# Mutational analysis of a minibinder against a Clostridium DUF4397 domain-containing protein

The target is a DUF4397 domain-containing protein from Clostridium.

Target sequence: MFRESLPNLSSKVRFINAVPGTPNIDIYTGGNLLKSNLAFGTISEYIDFAPGDYVIDIYPSGTYDTAIFSGTLTVIPNSYSTASLITNNSELSFFVLRDTASKASLDISFLRFINLSPTSPLLSLSIRNRETLFDSVEYLETTGYYPLSPGIYNFTLSLSGATSISRTLSNVSLIPGEFETLYVVGVLNGEPEVGYILTRDGRQD

Starting binder sequence: DDDDSDEDIKKFIEYKIEILEEAIKILKEQGDFYTEEEAKKIIEDKRKEAFELLKKGMKRKNLDEFFFKIFKFFADKREKAQ

Backbone model:
């Protein structure tokens, strides 16, 4: 016998450029281009990966002389992951999250909140003049998923503990049966100004 | 609100319990916070508590707040990269 049982080869990885002030980036592994021209504050589609360890090299878009980042990405079988390029202690690094592969069986939406805003030590997300859904979330910290009724929301994003700095995130659409993540990127009251990425996690069917 | 029948509130409770079941399933996938037996016990305990509130004459808004605190507790689970 010598036919190996084939594992599920459907692992998926997507990338976020969350480094304020970088040029658009090109992402490679083993000399092969994975994604070109990924702008700050954007997320790629899921890219197919076989399980294993990869060296990821990142270049300013349109160059190939000196990588601005080189790091290892471990791909777990049967997984969906999001790898965010971020700044930690003045160095570039990956912040890697495992995304759920589940779908909700009810007409509800699930929301996860992630602080990728450097110099924002504690961020809170609340529904306008109502409950705080995610309180005092640190930089490079994730939350669990919170169930919400599907629909369009206006959230208040605030900086906890330091000042009464806040912004409204308007017209955020939460889709029935989906798991979604809201990533906060940028610099609150700075350059580039804070923004967000809202995306569906896991299977896209 | 004040006009909800007890039967309407029972349906509301059952719906929220279904959501709790899904929320606990996600937590198990992400970090194995609970055994299967622990998960079932949490769900049944919260179901009993909700129906006890209904027996005490609590209204839909009070039960909505009860479940909000439960879901917030699970959403407040924190995870750092690496």
């Amino acid at each position: 016998m010598f036919r190996e049982s084939l594992p599920n080869l459907s692992s998926k990885v997507r990338f976020i450029n969350a480094v304020p002030g970088t040029p658009n980036i090109d992402i490679y592994t083993g000399g092969n281009l994975l994604k070109s021209n990924l702008a700050f504050g954007t997320i790629s589609e899921y890219i197919d990966f076989a399980p294993g360890d990869y060296v990821i090299d990142i270049y300013p878009s349109g160059t190939y002389d000196t990588a601005i980042f080189s790091g290892t990405l471990t791909v777990i079988p049967n997984s969906y992951s999001t790898a965010s390029l971020i700044t930690n202690n003045s160095e570039l690094s990956f912040f890697v999250l495992r995304d759920t592969a589940s779908k909700a069986s009810l007409d509800i939406s699930f929301l996860r909140f992630i602080n990728l805003s450097p110099t924002s030590p504690l961020l809170s997300l609340s529904i306008r003049n109502r409950e705080t859904l995610f309180d005092s979330v640190e930089y490079l910290e994730t939350t669990g998923y919170y169930p919400l009724s599907p629909g369009i929301y206006n959230f208040t994003l605030s900086l906890s503990g330091a000042t009464s700095i806040s912004r409204t995130l308007s017209n955020v659409s939460l889709i029935p049966g989906e798991f979604e993540t809201l990533y906060v990127v940028g610099v609150l009251n700075g350059e580039p100004e804070v923004g967000y990425i809202l995306t569906r996690d896991g299977r896209q069917d | 609100d004040d006009d909800d029948s007890d039967e309407d509130i029972k349906k509301f409770i059952e719906y929220k319990i279904e959501i709790l079941e899904e929320a606990i399933k996600i937590l198990k996938e992400q970090g194995d916070f609970y055994t299967e037996e622990e998960a079932k016990k949490i769900i049944e305990d919260k179901r009993k508590e909700a129906f006890e509130l209904l027996k005490k004459g609590m209204k839909r808004k009070n039960l909505d707040e009860f479940f909000f605190k439960i879901f917030k507790f699970f959403a407040d689970k924190r995870e750092k990269a690496q």

All structures and binding outcomes described here are computational predictions, and none has been measured experimentally.

## E18→K

The mutation E18→K, in the binder's first helix, is predicted to be tolerated. The glutamate rests against target L106, whereas the lysine finds no stable partner, which suggests that this contact contributes little. The starting design remains the current lead.

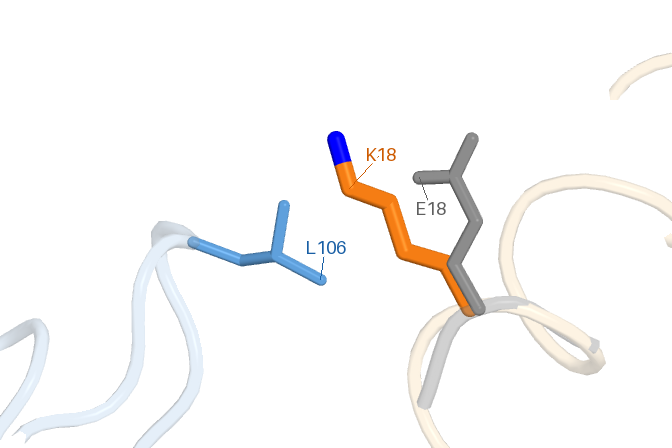
E18→K beside target L106, with the old side chain in gray, the new one in orange and the target residue in blue. Only one of the repeated predictions is pictured each time, with dashes for its possible hydrogen bonds; the description keeps to bonds found in a majority of the models.

## E22→L

With E22→L, also in the first helix, the modelled interface improves, and this mutant becomes the current lead. The glutamate hydrogen-bonds to target S105 and touches L106 and F110. Leucine gives up the hydrogen bonds and sits among target A104, F110 and F179, a nonpolar patch that probably suits a hydrocarbon side chain better than a charged one.

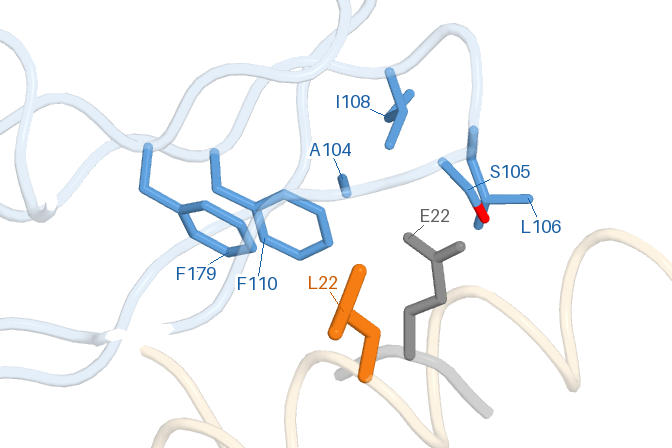
E22→L among target A104, S105, L106, F110 and F179.

## A75→S

A75→S, in the third helix, is predicted to be damaging and is not kept. Both alanine and serine make a backbone hydrogen bond with target G144 and lie against target Y146, so the contacts do not explain the loss.

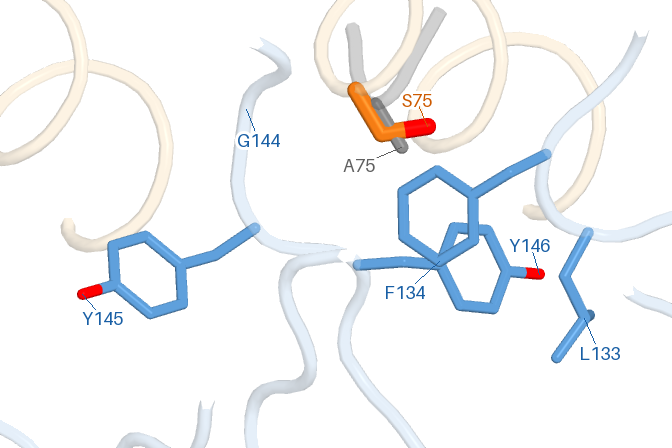
A75→S near target G144, Y145 and Y146.

## R78→S

The modelled interface deteriorates with R78→S, so the arginine stays. From the binder's strand, R78 forms a salt bridge with target E141, lies along T143 and hydrogen-bonds to the backbone of D135. The mutant cannot be placed reliably on the target, so it is only an inference that serine is too short to cover this surface.

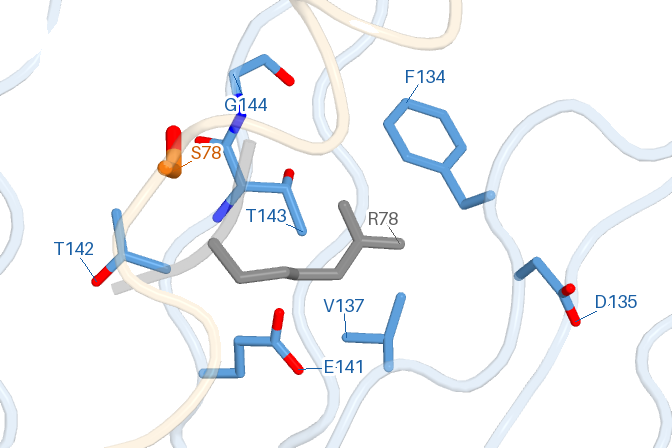
R78→S with target D135, E141 and T143.

## E29→L

E29→L, in the first helix, is predicted to be damaging, and the current lead stands. The glutamate hydrogen-bonds to T100 and S102 in a target loop, while leucine only grazes target R98 and T100. The lost polar bonds probably outweigh a backbone hydrogen bond gained between binder K77 and target G144.

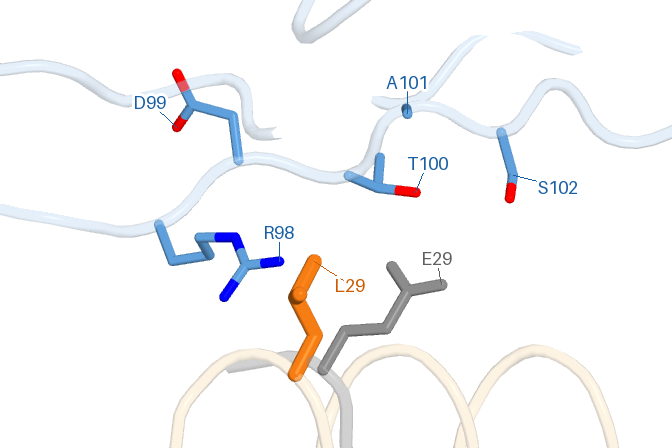
E29→L beside target R98, T100 and S102.

## L27→M

The mutation L27→M leaves the modelled interface essentially unchanged and is not carried forward. This first-helix leucine only brushes target G144, and methionine makes no lasting contact, as expected of a peripheral position.

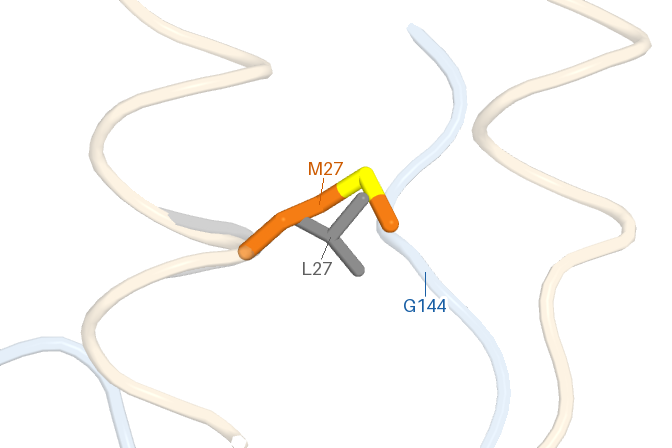
L27→M near target G144.

## K77→P

K77→P, in the loop before the binder's strand, is predicted to be tolerated but does not displace the current lead. Lysine skims target T142, T143 and G144, whereas proline settles against V137, E141 and T143. Meanwhile, binder R78 loses its hydrogen bond to target D135 and its salt bridge with E141. The gains and losses may cancel, and that salt bridge appears dispensable in this setting.

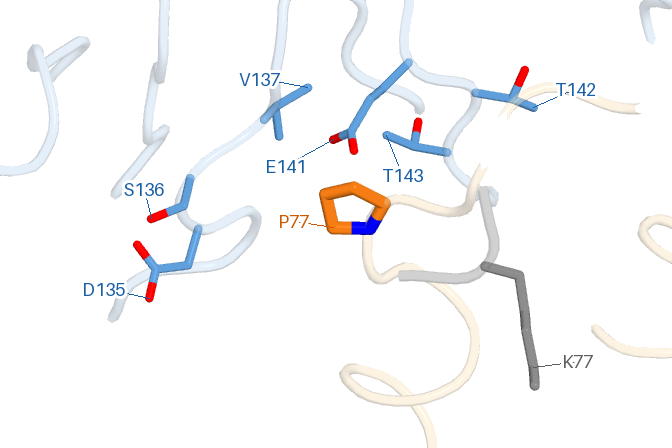
K77→P near target V137, E141 and T143, with the old binder laid onto the new pose.

## A81→Y

Near the binder's C terminus, A81→Y is predicted to be advantageous and joins E22→L in the current lead. Tyrosine retains alanine's contact with target F95 and its backbone hydrogen bond with L140. It also reaches across target N88, S93 and L140 and hydrogen-bonds to S93, probably filling space that alanine leaves empty. Elsewhere, binder K72 and K77 gain hydrogen bonds to the target backbone, while binder E79 loses one to target T142.

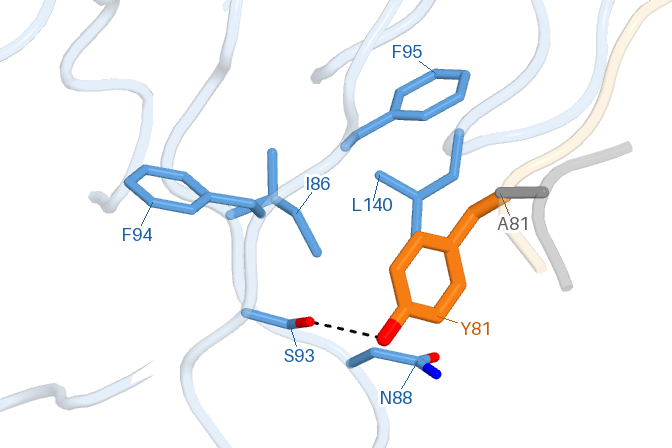
A81→Y among target N88, S93, F95 and L140.

## E29→D

With E29→D the modelled interface deteriorates, and glutamate is retained. In the current lead, E29 hydrogen-bonds to target T100, S102 and the backbone of A101. Aspartate has the same charge but is one methylene shorter, and only lightly meets target R98 and S102. Binder E18, K72 and K77 lose contacts too. Together with the leucine mutant, this suggests that the site needs both reach and a polar tip.

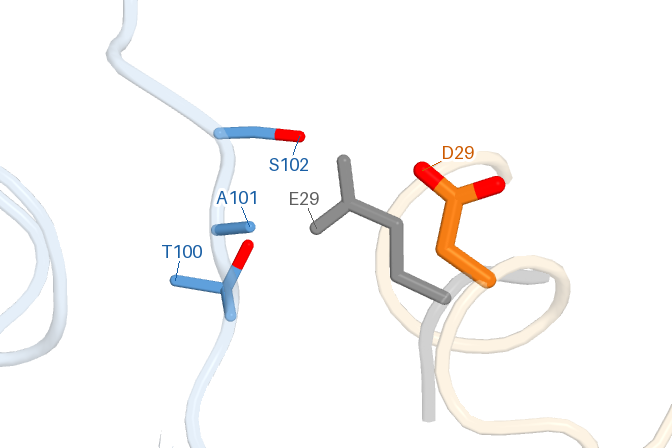
E29→D beside target T100, A101 and S102.

## Y15→K/A75→G

The double mutation Y15→K/A75→G is predicted to be tolerated, and neither change is kept. In the first helix, lysine trades tyrosine's contact with target L106 for a hydrogen bond to S105 and a salt bridge with D107; binder E18 also leaves L106. Glycine preserves the backbone bond with target G144 but loses alanine's contact with Y146. The individual effects cannot be separated.

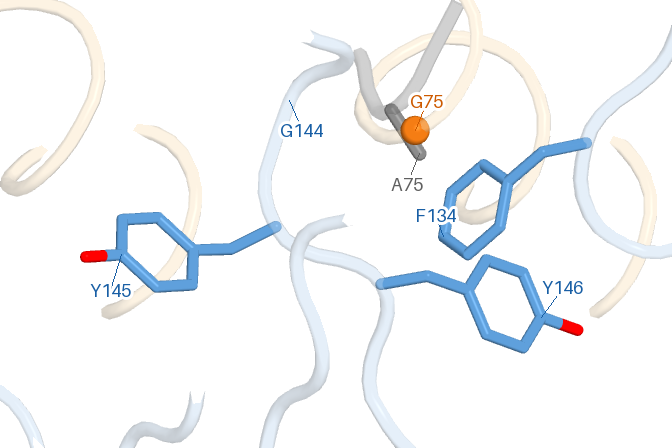
A75→G near target G144, Y145 and Y146.

## E49→K

E49→K, in the second helix, is predicted to be damaging and is discarded. Neither side chain has a persistent partner on the target, so direct contacts do not account for the cost of this charge reversal.

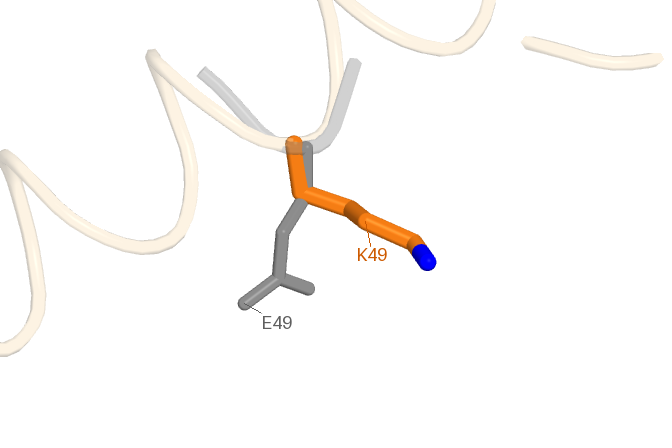
E49→K, with no target residue close enough to be drawn.

## I26→A

The modelled interface improves greatly with I26→A, which enters the current lead. In the first helix, isoleucine lies against target F110, Y145 and F179, whereas alanine meets T100, Y145 and F179. Its neighbours adjust: binder L22 shifts from target F179 to L106, binder E29 rests on target T100, and binder Q30 hydrogen-bonds to target R112 instead of the R98 backbone. The smaller side chain plausibly lets the helix seat more snugly, although binder F71 loses contact with target Y146.

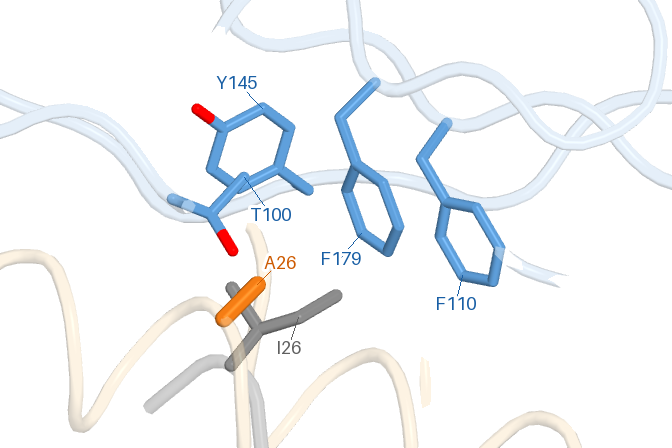
I26→A among target T100, F110, Y145 and F179.

## F68→K/E79→I

Together, F68→K/E79→I are predicted to be advantageous, and both are carried forward. In the third helix, phenylalanine leans on target E131 and Y146, which lysine scarcely reaches. In the strand, isoleucine keeps glutamate's backbone pairing with target T142 and adds nonpolar contact with L97 and T142. Binder F71 also regains target Y146. A β-branched residue generally suits a strand, but neither mutation is tested alone, so the credit belongs to the pair.

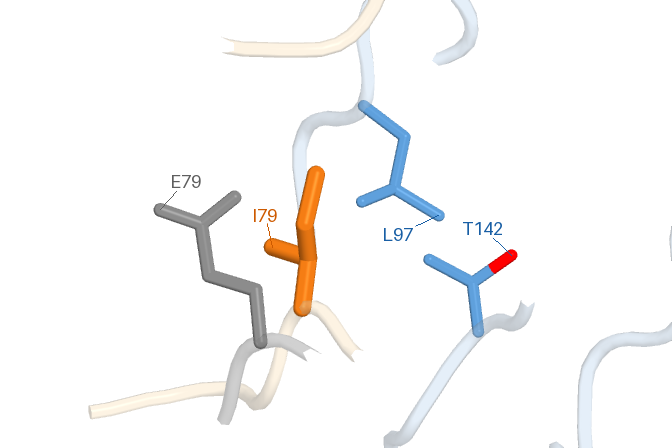
E79→I beside target L97 and T142.

## K72→V

K72→V, in the third helix, makes little difference to the modelled interface, and lysine stays. Its hydrogen bond to the backbone of target L133 gives way to a faint contact with Y146. New salt bridges, from binder D32 to target R98 and from binder K68 to target E131, may compensate.

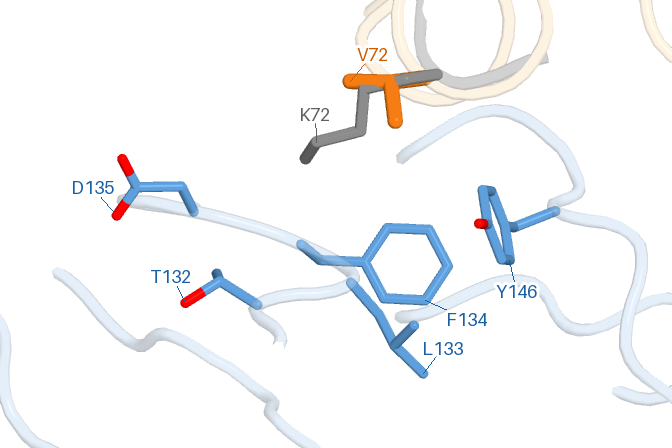
K72→V near target L133 and Y146.

## Q30→I

The first-helix mutation Q30→I is predicted to be tolerated and is not adopted. Glutamine hydrogen-bonds to target R112 and touches Y145. Isoleucine keeps Y145 and exchanges R112 for target R98, D99 and T100, while binder E29 gains a bond to the backbone of target S102. Broader contact seems to offset the lost hydrogen bond.

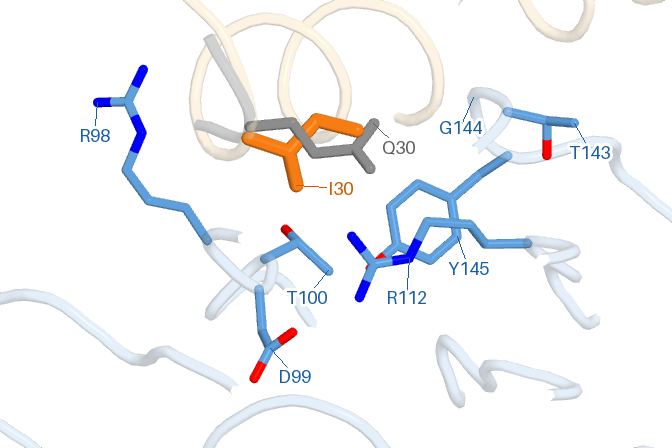
Q30→I among target R98, D99, T100, R112 and Y145.

## Y81→M

With Y81→M the modelled interface holds steady, and the current lead keeps its tyrosine. Methionine loses target N88 and S93 but reaches I86, while preserving the contacts with F95 and L140, including the backbone bond. Hydrophobic bulk therefore appears to matter more here than the tyrosine hydroxyl.

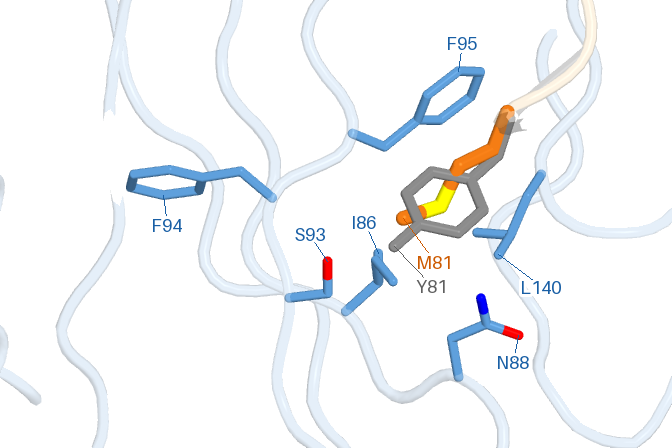
Y81→M among target I86, N88, S93, F95 and L140.

## K80→Y

K80→Y, in the strand, is predicted to be damaging and is set aside. Lysine forms a salt bridge with target E138 and lies along E141, whereas tyrosine touches L140 and E141 without pairing charges. Binder I79 also loses target L97, and binder Y81 gains L97 while losing N88 and its hydrogen bond to S93. The salt bridge may help to position this whole segment.

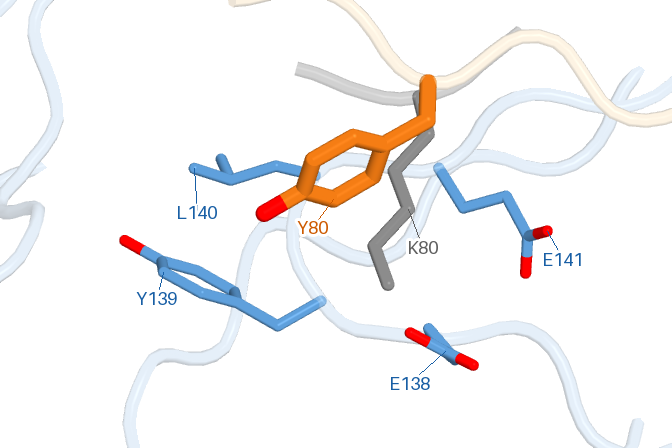
K80→Y beside target E138, L140 and E141.

## F71→I/K80→I

The modelled interface deteriorates with F71→I/K80→I, and neither mutation is kept. In the third helix, I71 retains target P147 but loses Y146, which binder K72 now touches. I80 has no stable partner in place of target E138 and E141, and binder I19, I79 and Y81 also shed contacts. The result agrees with a preference for lysine at position 80, although losing the aromatic ring at 71 could contribute.

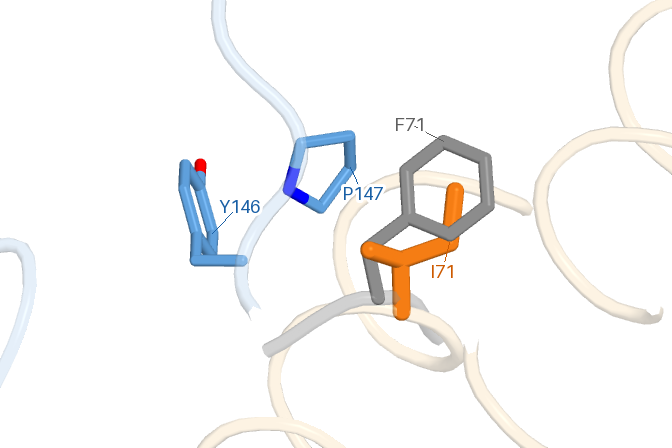
F71→I beside target Y146 and P147.

## The design carrying E22→L/I26→A/F68→K/E79→I/A81→Y

The best design overall is the lead reached with F68→K/E79→I. Its interface is modelled with confidence and is predicted to be far better than that of the starting design.

Best binder sequence: DDDDSDEDIKKFIEYKIEILELAIKALKEQGDFYTEEEAKKIIEDKRKEAFELLKKGMKRKNLDEFFKKIFKFFADKRIKYQ

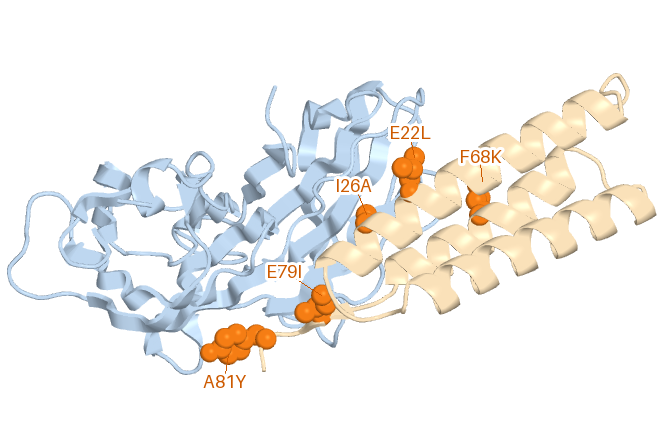
The whole final complex, with the target in pale blue, the binder in pale orange and the side chains that differ from the start as orange spheres.

## What the target wants from a binder

Along the binder's first helix, the predictions favor nonpolar side chains of the appropriate size: leucine at 22, against target A104, L106 and F110, and a small alanine at 26, against target Y145 and F179. Position 29 does best with glutamate, whose polar tip reaches target T100 and S102.

In the third helix and the following strand, the favored design pairs its backbone with target G144, T142 and L140, while binder F71 and A75 rest on target Y146. The predictions favor long basic residues at 78 and 80, facing target E141 and E138, and a bulky tyrosine or methionine at 81, against target F95 and L140. Isoleucine at 79 is favored in combination with lysine at 68. Binder positions 18, 27, 30, 72 and 77 tolerate the substitutions tried.

The predictions argue against glutamate at binder position 22, isoleucine at 26, leucine or aspartate at 29, serine at 78, an uncharged residue at 80 and alanine at 81. They also disfavor serine at 75 and lysine at 49, for reasons the contacts do not reveal.